# Reshaping a nanobody against a bdelloid phosphoglycerate mutase

The starting design was a 120-residue nanobody that sat against phosphoglycerate mutase from Bdelloidea using its three binding loops (CDR1 to CDR3) and one face of its framework. All structures here were generated by a model, and all effects on binding were predicted from them rather than measured.

Target sequence, possibly one domain of the enzyme: MTKSFSRVHCYFIRHGESEANIQNIYICGQSISCPLTSLGKEQAVLLGKRLKYENMKFDYFLCPTAIRAKQTADIVLEIMNIDTSKLIISNALLEQSQGLWEGMNRLECYTDEIMKKLDELHMEFSAPNGESIRMVQKRAITFLEFYIEQAKKQSIEENREISIVIFSHVHLIRAVLQYYLQSNPKYTWLIKQNNTAISEIVFNQYGISLVKVNDTGHLKFLMPESLEKKLI

Starting nanobody: QVQLVESGGGLVQAGGSLRLSCAASGFTFSNSLYAWFRRAPGKEREFVAYILERTGNTEYTDSVKGRFTISRDHAKNTVSLQMNSLRPEDTAVYYCAKYDLDYWRGGRYWGQGTRVTVSA

In silico complex, binder last:
Amino acid sequence: MTKSFSRVHCYFIRHGESEANIQNIYICGQSISCPLTSLGKEQAVLLGKRLKYENMKFDYFLCPTAIRAKQTADIVLEIMNIDTSKLIISNALLEQSQGLWEGMNRLECYTDEIMKKLDELHMEFSAPNGESIRMVQKRAITFLEFYIEQAKKQSIEENREISIVIFSHVHLIRAVLQYYLQSNPKYTWLIKQNNTAISEIVFNQYGISLVKVNDTGHLKFLMPESLEKKLI
Amino acid sequence: QVQLVESGGGLVQAGGSLRLSCAASGFTFSNSLYAWFRRAPGKEREFVAYILERTGNTEYTDSVKGRFTISRDHAKNTVSLQMNSLRPEDTAVYYCAKYDLDYWRGGRYWGQGTRVTVSA
């Protein structure tokens, strides 16, 4: 018996530049109230224009409660003429919590002893009262696989490809990519995720394909002469 | 490779001044900072001050605010720490550090340190 044909695309998008990204010495963590900068809004506009130009169609729209991700999603959907009421909101997509370290100076938290622990524990390391990347992975994968399995069924029933867009954060996206690739946990932090970058995983009857990682092509329209701009 | 070489340490009386210098060479990171840390006898290395490469923004640990000044000379590729009104508790080995803020877990580089002794 041949397997039923199905194809599900998951597009992971990191939020645009936030006020916390400007102050990158301070640990942001799971903060919900940090908004986009004016540049972060411009990044979201360029992303929306790219997706509209590419005639992208999405069946599911997933987003966390953090304002920086919600603002990114709202701008993108507005440009694509999609009602933002289609956003499915879940805290399962929030960034890694840094617990008691949130708001503290990164240089004071990451002592020599802590860096040693990071080198030993990798994805298992947690700040006090915070999350490990493994804990982020567990909540993210549990939530996402509910929608991925629904999308697979829909793909079969409707005999077409189904697309899911997920707005989220750098460590959550890294955790999801590590899970599906089964990559070595000690290298997970090497997966770069620029603001508004697109990463794509495709699920079909034969398995999983990683199609894109950290695609920032839309940002070239913002600053075509600057190859050193931190947006890429 | 990134190399950092500190100089300017020594023995000084309380209330005196010293200027530490850190010569940097090797690979350049676009999103980086320079920092000074210190290790007093029997203690862990602690943050003293930093300066962001791109913006020049600085920050200091509370115990040195108003007494120490970090500065960056792009032409000489050096970072300096001017230490005024020194106290015996400032006695430590002072380390220059450079951080790659896009790769901060593995993009952390240290000098060998320079000793500062402040006598009463």

Numbering runs sequentially along each chain, with no antibody scheme. CDR1 and CDR2 gathered around target Ile25, while framework Arg39 and Arg45 formed salt bridges with target Asp112. Binder Phe47, Tyr50 and Tyr99 surrounded target Leu107, and CDR3 stretched across target Tyr110, Met115, Leu118, Trp189 and Leu190.

## Round 1: Leucine 52 to tyrosine, tryptophan 104 to valine

Binder Leu52, in CDR2, rested on target Ile25, and Trp104, in CDR3, lay against target Arg106 and Tyr110. With tyrosine and valine in their places, the design ranked far worse than the start and had no reliable placement. Valine may have been too small or tyrosine too bulky, but their effects could not be separated.

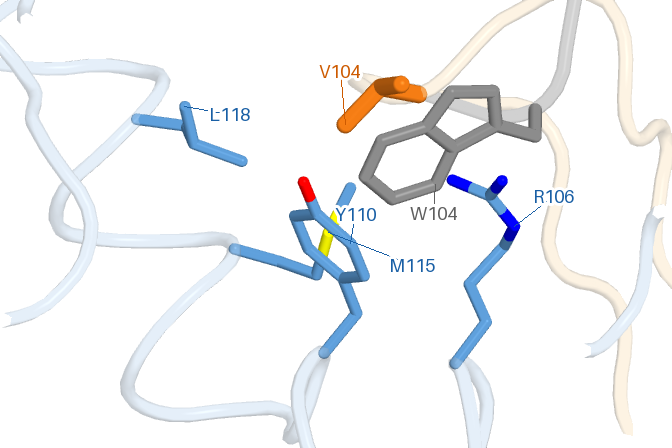
Tryptophan 104 to valine near target Arg106 and Tyr110, with the old side chain gray, the new one orange and target residues blue. Here and below, any dashes link polar atoms that lie close in one sampled model; a bond that most other predictions lack is treated as absent in the text.

## Round 2: Arginine 105 to asparagine

Asparagine replaced CDR3's Arg105, which lay along target Met115, Leu118 and Trp189 and hydrogen-bonded to the Leu118 backbone. Predicted affinity fell sharply, and the model could not settle on a pose. A short polar side chain probably could not cover this greasy patch as arginine's long stem had.

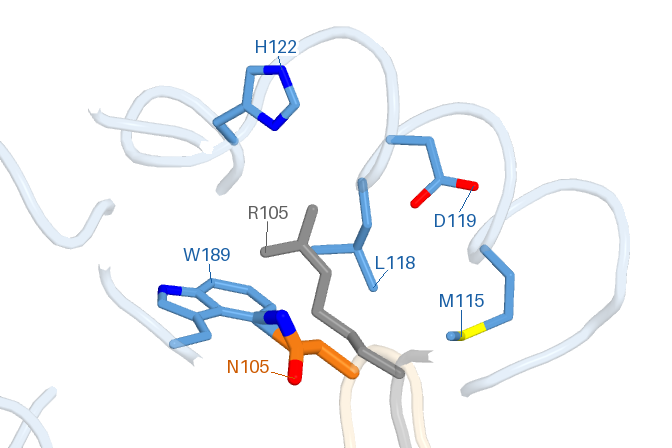
Arginine 105 to asparagine, with target Met115, Leu118 and Trp189.

## Round 3: Tyrosine 103 to threonine

Tyr103 in CDR3 leaned on target Leu190. Changing it to threonine gave a poorer predicted binder than the start. Its contacts were uncertain, but threonine likely lacked the ring's reach.

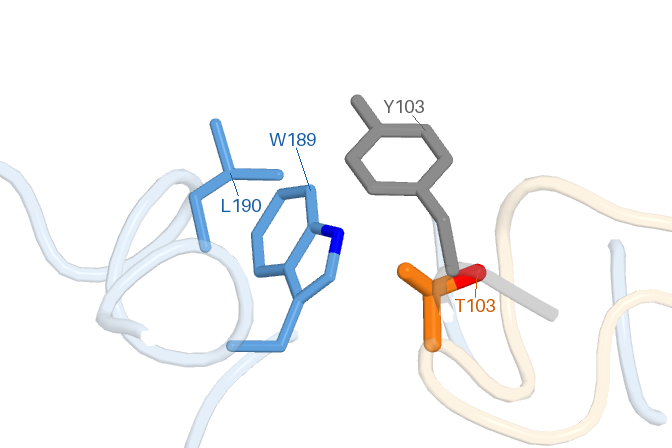
Tyrosine 103 to threonine beside target Trp189 and Leu190.

## Round 4: Tyrosine 103 to proline

The same tyrosine, the partner of target Leu190, became proline. This design ranked far worse, with no dependable pose. Besides removing the ring, proline restricts the backbone and may have distorted the loop.

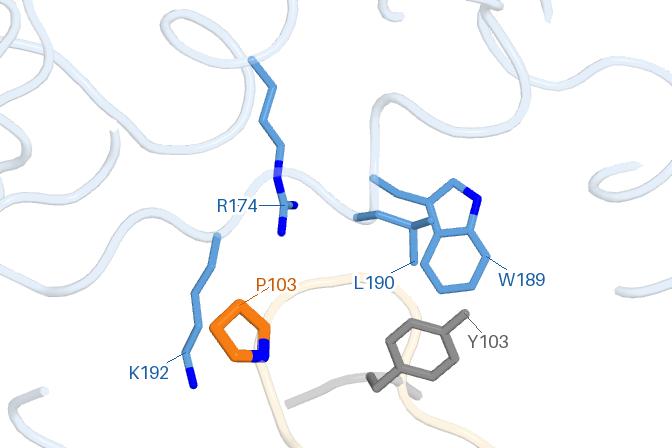
Tyrosine 103 to proline, laid onto the earlier pose near target Trp189, Leu190 and Lys192.

## Round 5: Tyrosine 99 to methionine, arginine 105 to isoleucine

Methionine replaced CDR3's Tyr99, which touched target Leu107, and isoleucine replaced Arg105 on the target's Met115, Leu118 and Trp189 patch. Predicted affinity rose, and this design became the current lead.

Met99 kept the Leu107 contact. Ile105 met Met115 and Trp189 but gave up arginine's contact and hydrogen bond with Leu118. In the framework, Glu44 gained packing and a hydrogen bond to the backbone of target Glu113, and Arg45 settled against target Asp112. Nonpolar side chains plausibly suited both nonpolar sites, though neither change could be credited alone.

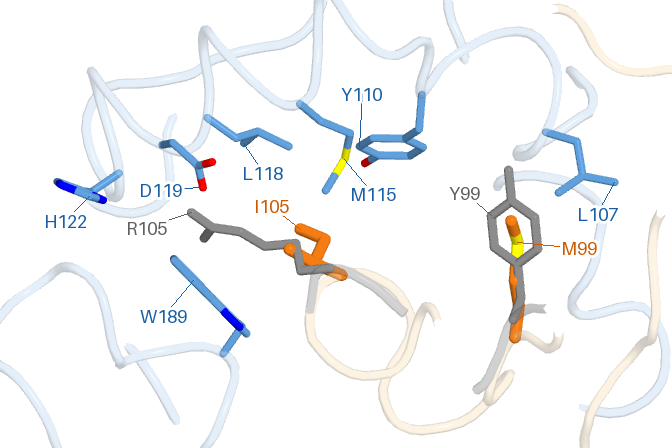
Tyrosine 99 to methionine and arginine 105 to isoleucine, with target Leu107, Met115, Leu118 and Trp189.

## Round 6: Tyrosine 103 to asparagine, tryptophan 104 to arginine

In the current lead, Tyr103 lay against target Lys192, and Trp104 touched target Ile25, Arg106, Leu107 and Tyr110. Swapping them for asparagine and arginine made a much poorer predicted binder that could not be placed reliably. Losing both aromatic side chains may have hurt, as may putting a positive charge beside target Arg106.

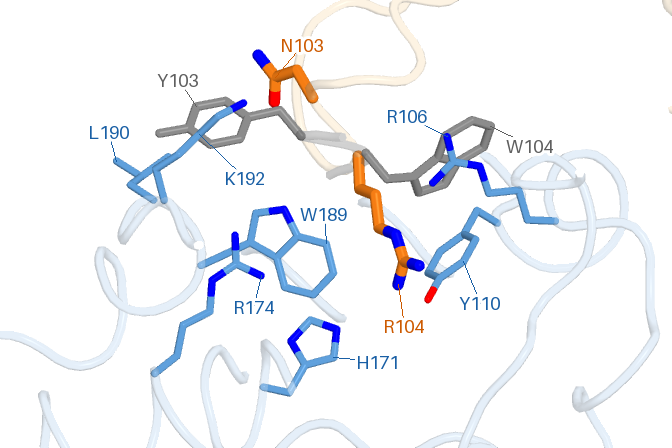
Tyrosine 103 to asparagine and tryptophan 104 to arginine, with target Arg106, Tyr110 and Lys192.

## Round 7: Arginine 108 to isoleucine

CDR3's Arg108 hydrogen-bonded to the backbone of target Tyr110 and rested on target Met115. With isoleucine there, predicted affinity fell steeply, and no clear pose emerged. Isoleucine's side chain cannot donate a hydrogen bond, so arginine's polar tip, its length or both probably mattered.

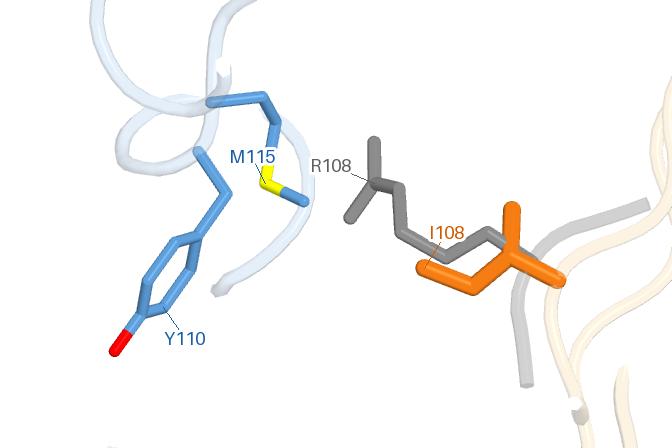
Arginine 108 to isoleucine, laid onto the earlier pose beside target Tyr110 and Met115.

## Round 8: Tyrosine 103 to phenylalanine, isoleucine 105 to alanine

Binder Tyr103, next to target Lys192, lost its hydroxyl, while Ile105, on target Met115 and Trp189, shrank to alanine. The pair ranked far worse than the current lead and left the pose uncertain. Alanine probably covered too little of the nonpolar patch, although the missing hydroxyl could also have contributed.

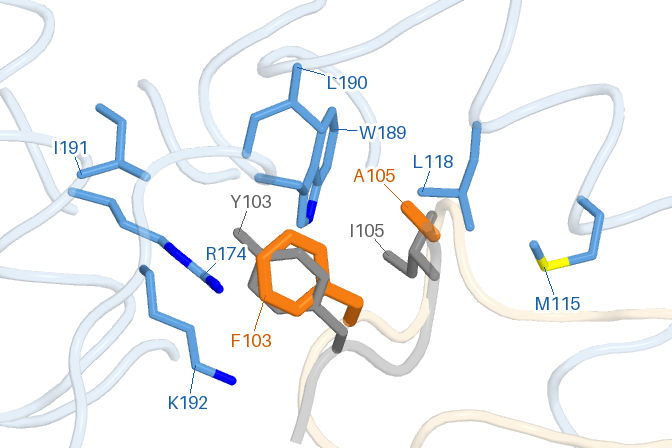
Tyrosine 103 to phenylalanine and isoleucine 105 to alanine, with target Met115, Trp189 and Lys192.

## Round 9: Tryptophan 104 to glutamate

Glutamate took the place of binder Trp104 among target Ile25, Arg106, Leu107 and Tyr110. The result was a poorer predicted binder.

Glu104 hydrogen-bonded to target His171 but kept none of the ring's packing. Binder Arg108 gained packing against target Tyr110, while binder Glu44 lost its hold on target Glu113. The new polar contact apparently did not repay the lost aromatic surface.

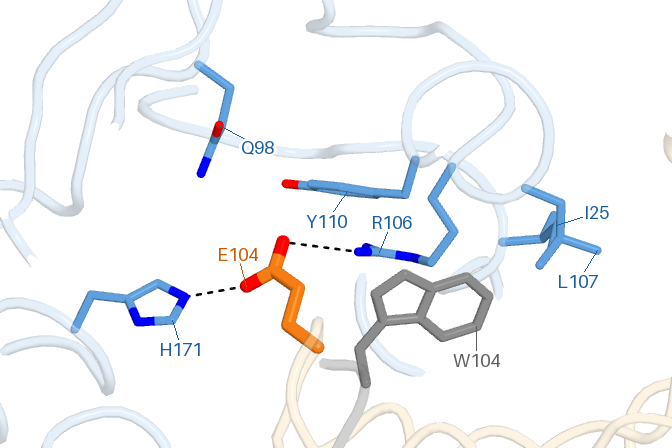
Tryptophan 104 to glutamate among target Arg106, Leu107, Tyr110 and His171.

## Round 10: Tyrosine 103 to serine

Binder Tyr103, which lay along target Lys192, was shortened to serine. Predicted affinity fell.

Ser103 only grazed target Arg174 and Trp189. Binder Arg54 gained a salt bridge to target Glu17, and binder Leu33 lost touch with target Ile25. As with threonine, a small hydroxyl-bearing side chain seemed unable to stand in for the ring.

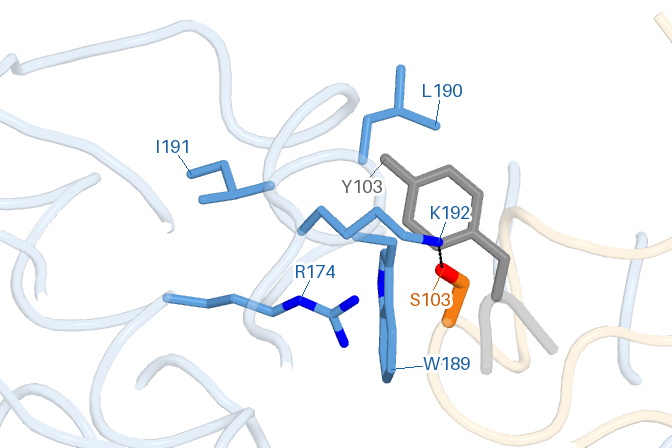
Tyrosine 103 to serine near target Arg174, Trp189 and Lys192.

## Round 11: Aspartate 102 to serine, tryptophan 104 to aspartate

Serine replaced CDR3's Asp102, which had no lasting target contact, and aspartate replaced Trp104 beside target Ile25, Arg106, Leu107 and Tyr110. The design ranked worse than the current lead.

Ser102 found no steady partner either. Asp104 made a salt bridge and a backbone hydrogen bond with target Arg106, and both touched and hydrogen-bonded to target His171. Even a matched charge seemed a poor trade for the ring, though the serine may have shared the blame.

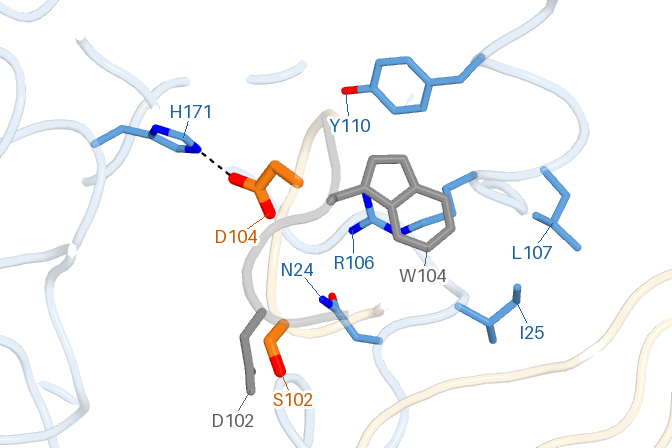
Aspartate 102 to serine and tryptophan 104 to aspartate, with target Asn24, Arg106 and His171.

## Round 12: Glutamate 59 to threonine, tryptophan 104 to glutamate

CDR2's Glu59, which touched and hydrogen-bonded to target Tyr26, became threonine, while Trp104 again yielded its site by target Arg106 and Tyr110 to glutamate. Predicted affinity fell a long way, with no trustworthy pose. Glutamate 104 alone had cost less, suggesting that the change at 59 added to the loss in this setting.

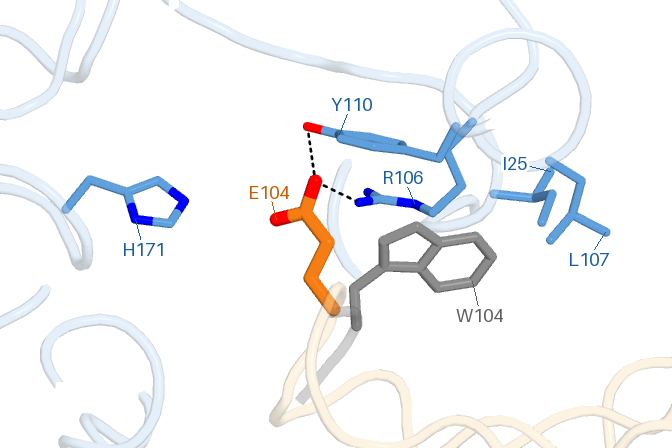
Tryptophan 104 to glutamate, with target Ile25, Arg106, Tyr110 and His171.

## Round 13: Tryptophan 104 to tyrosine

Tyrosine offered a different ring where binder Trp104 met target Ile25, Arg106, Leu107 and Tyr110. It made a far poorer predicted binder, whose position on the target was unresolved. The hydroxyl may have been hard to accommodate, but there were no reliable contacts to explain so large a drop.

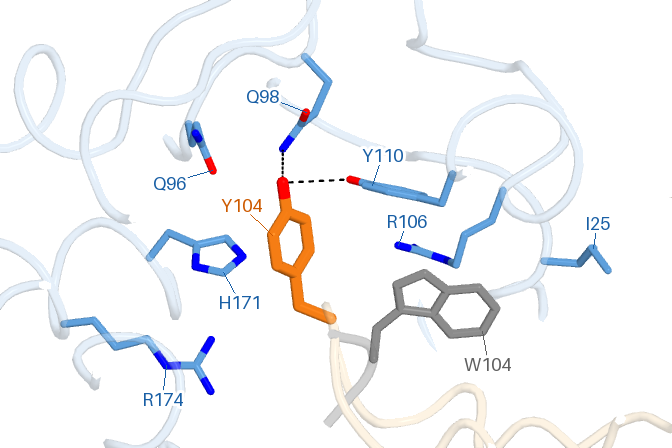
Tryptophan 104 to tyrosine near target Gln98, Arg106, Tyr110 and His171.

## Round 14: Tyrosine 50 to asparagine, arginine 54 to phenylalanine

In CDR2, Tyr50 spanned target Ile25 and Leu107, and Arg54 just brushed target Lys230. With asparagine and phenylalanine at these positions, the design ranked worse.

Asn50 still reached Leu107 but not Ile25, and Phe54 made no consistent contact. Binder Glu44 also lost its hydrogen bond to target Glu113. Reduced cover of Ile25 was a plausible cause, although neither change was tested alone.

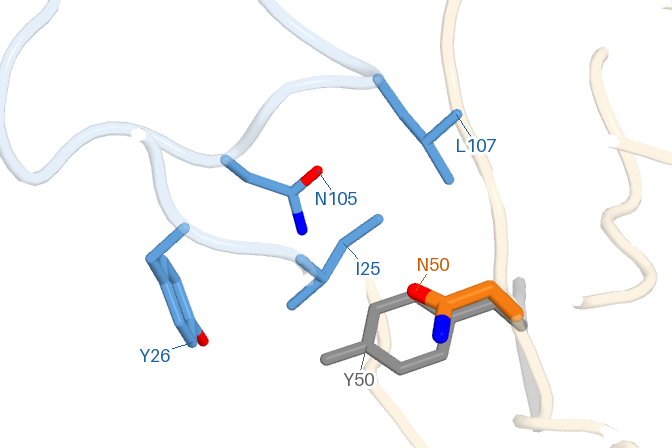
Tyrosine 50 to asparagine beside target Ile25, Tyr26 and Leu107.

## Round 15: Tryptophan 104 to phenylalanine

Phenylalanine offered another ring where binder Trp104 met target Ile25, Arg106, Leu107 and Tyr110. This was a better predicted binder and became the current lead, with Met99 and Ile105 retained.

Phe104 stayed against Arg106, Leu107 and Tyr110 and let go of Ile25, so the contacts alone did not explain the gain. The site may prefer a compact, wholly nonpolar ring, which would also fit the result for tyrosine, different only by a hydroxyl.

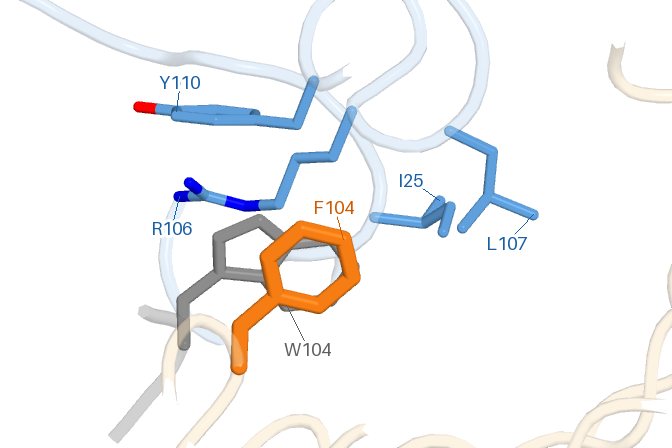
Tryptophan 104 to phenylalanine among target Ile25, Arg106, Leu107 and Tyr110.

## Round 16: Leucine 101 to threonine

CDR3's Leu101, in only light contact with target Asn24 and Ile25, became threonine. Predicted affinity fell relative to the current lead.

Thr101 hydrogen-bonded to target Asn24 and pressed against it and Arg106, and the pose shifted. Binder Asn31 and Arg54 gained contacts around target Glu17, Ile22 and Asn24. However, binder Arg39 lost its salt bridge to target Asp112, and binder Glu44 lost its hydrogen bond to target Glu113, along with a close approach of their like charges. The gains on one side apparently did not offset the loosened framework on the other.

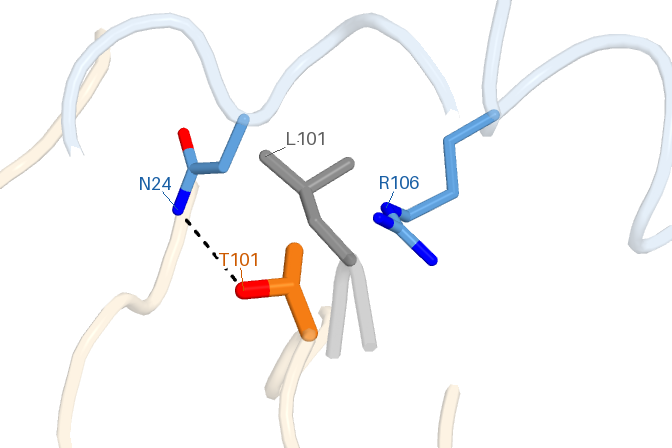
Leucine 101 to threonine near target Asn24 and Arg106, with the old binder laid onto the new pose.

## Round 17: Glycine 106 to threonine

CDR3's Gly106, which had no stable contact with the target, became threonine. The design ranked far better and took over as the current lead.

Thr106 nestled against target Trp189 and Leu190. Binder Tyr103 gained a hydrogen bond to target Asn194, while binder Glu59 lost its bond to target Tyr26. Threonine probably filled space that glycine had left empty, and it may also have steadied the loop.

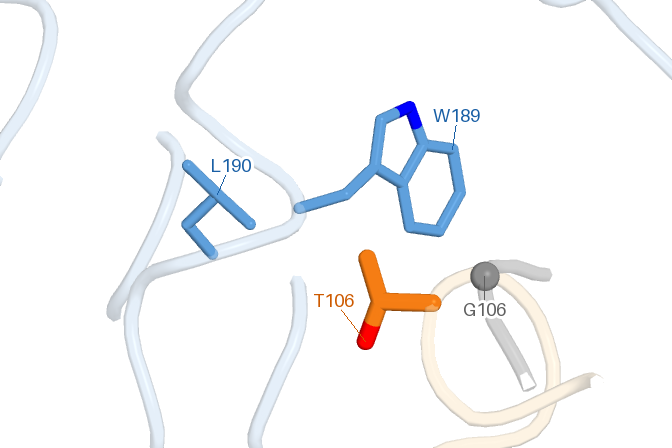
Glycine 106 to threonine beside target Trp189 and Leu190.

## The best design and what the target wants

The best design came from round 17 and ranked far better than the start, with a confidently predicted interface. It carried tyrosine 99 to methionine, tryptophan 104 to phenylalanine, arginine 105 to isoleucine and glycine 106 to threonine.

Final sequence: QVQLVESGGGLVQAGGSLRLSCAASGFTFSNSLYAWFRRAPGKEREFVAYILERTGNTEYTDSVKGRFTISRDHAKNTVSLQMNSLRPEDTAVYYCAKMDLDYFITGRYWGQGTRVTVSA

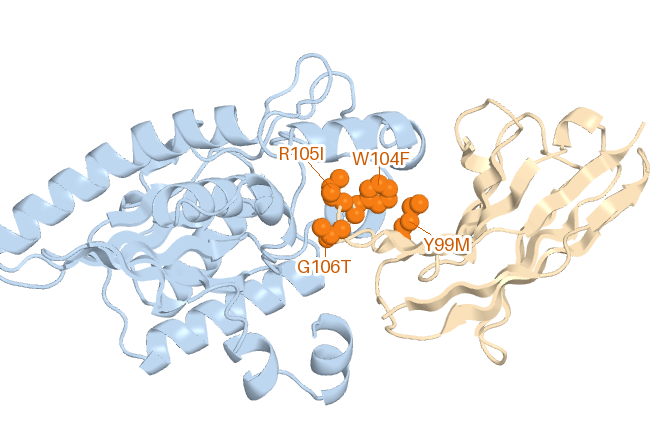
The whole final complex, with the target pale blue, the binder pale orange and side chains that differ from the start as orange spheres.

The predictions favored a CDR3 that covered the target's nonpolar surfaces closely. At binder position 104, that meant phenylalanine against target Arg106, Leu107 and Tyr110. Position 105 suited a substantial nonpolar side chain, with isoleucine finally touching target Tyr110, Leu118 and Trp189, and position 106 suited threonine against target Trp189 and Leu190. On either side, the predictions favored keeping long residues that both packed and hydrogen-bonded: Tyr103 at target Lys192 and Asn194, and Arg108 at target Met115 and Tyr110.

Around this core, the favored design enclosed target Leu107 with binder Phe37, Phe47, Tyr50 and Met99. It offered hydrogen bonds to target Asn24 from Asn31, Asp102 and the Leu101 backbone, and kept the positive Arg39 and Arg45 paired with target Asp112.

The predictions disfavored small residues or proline at 103, charge or tyrosine at 104, short side chains at 105 and isoleucine at 108. They also went against designs that gained polar contacts at the expense of ring packing or a framework salt bridge.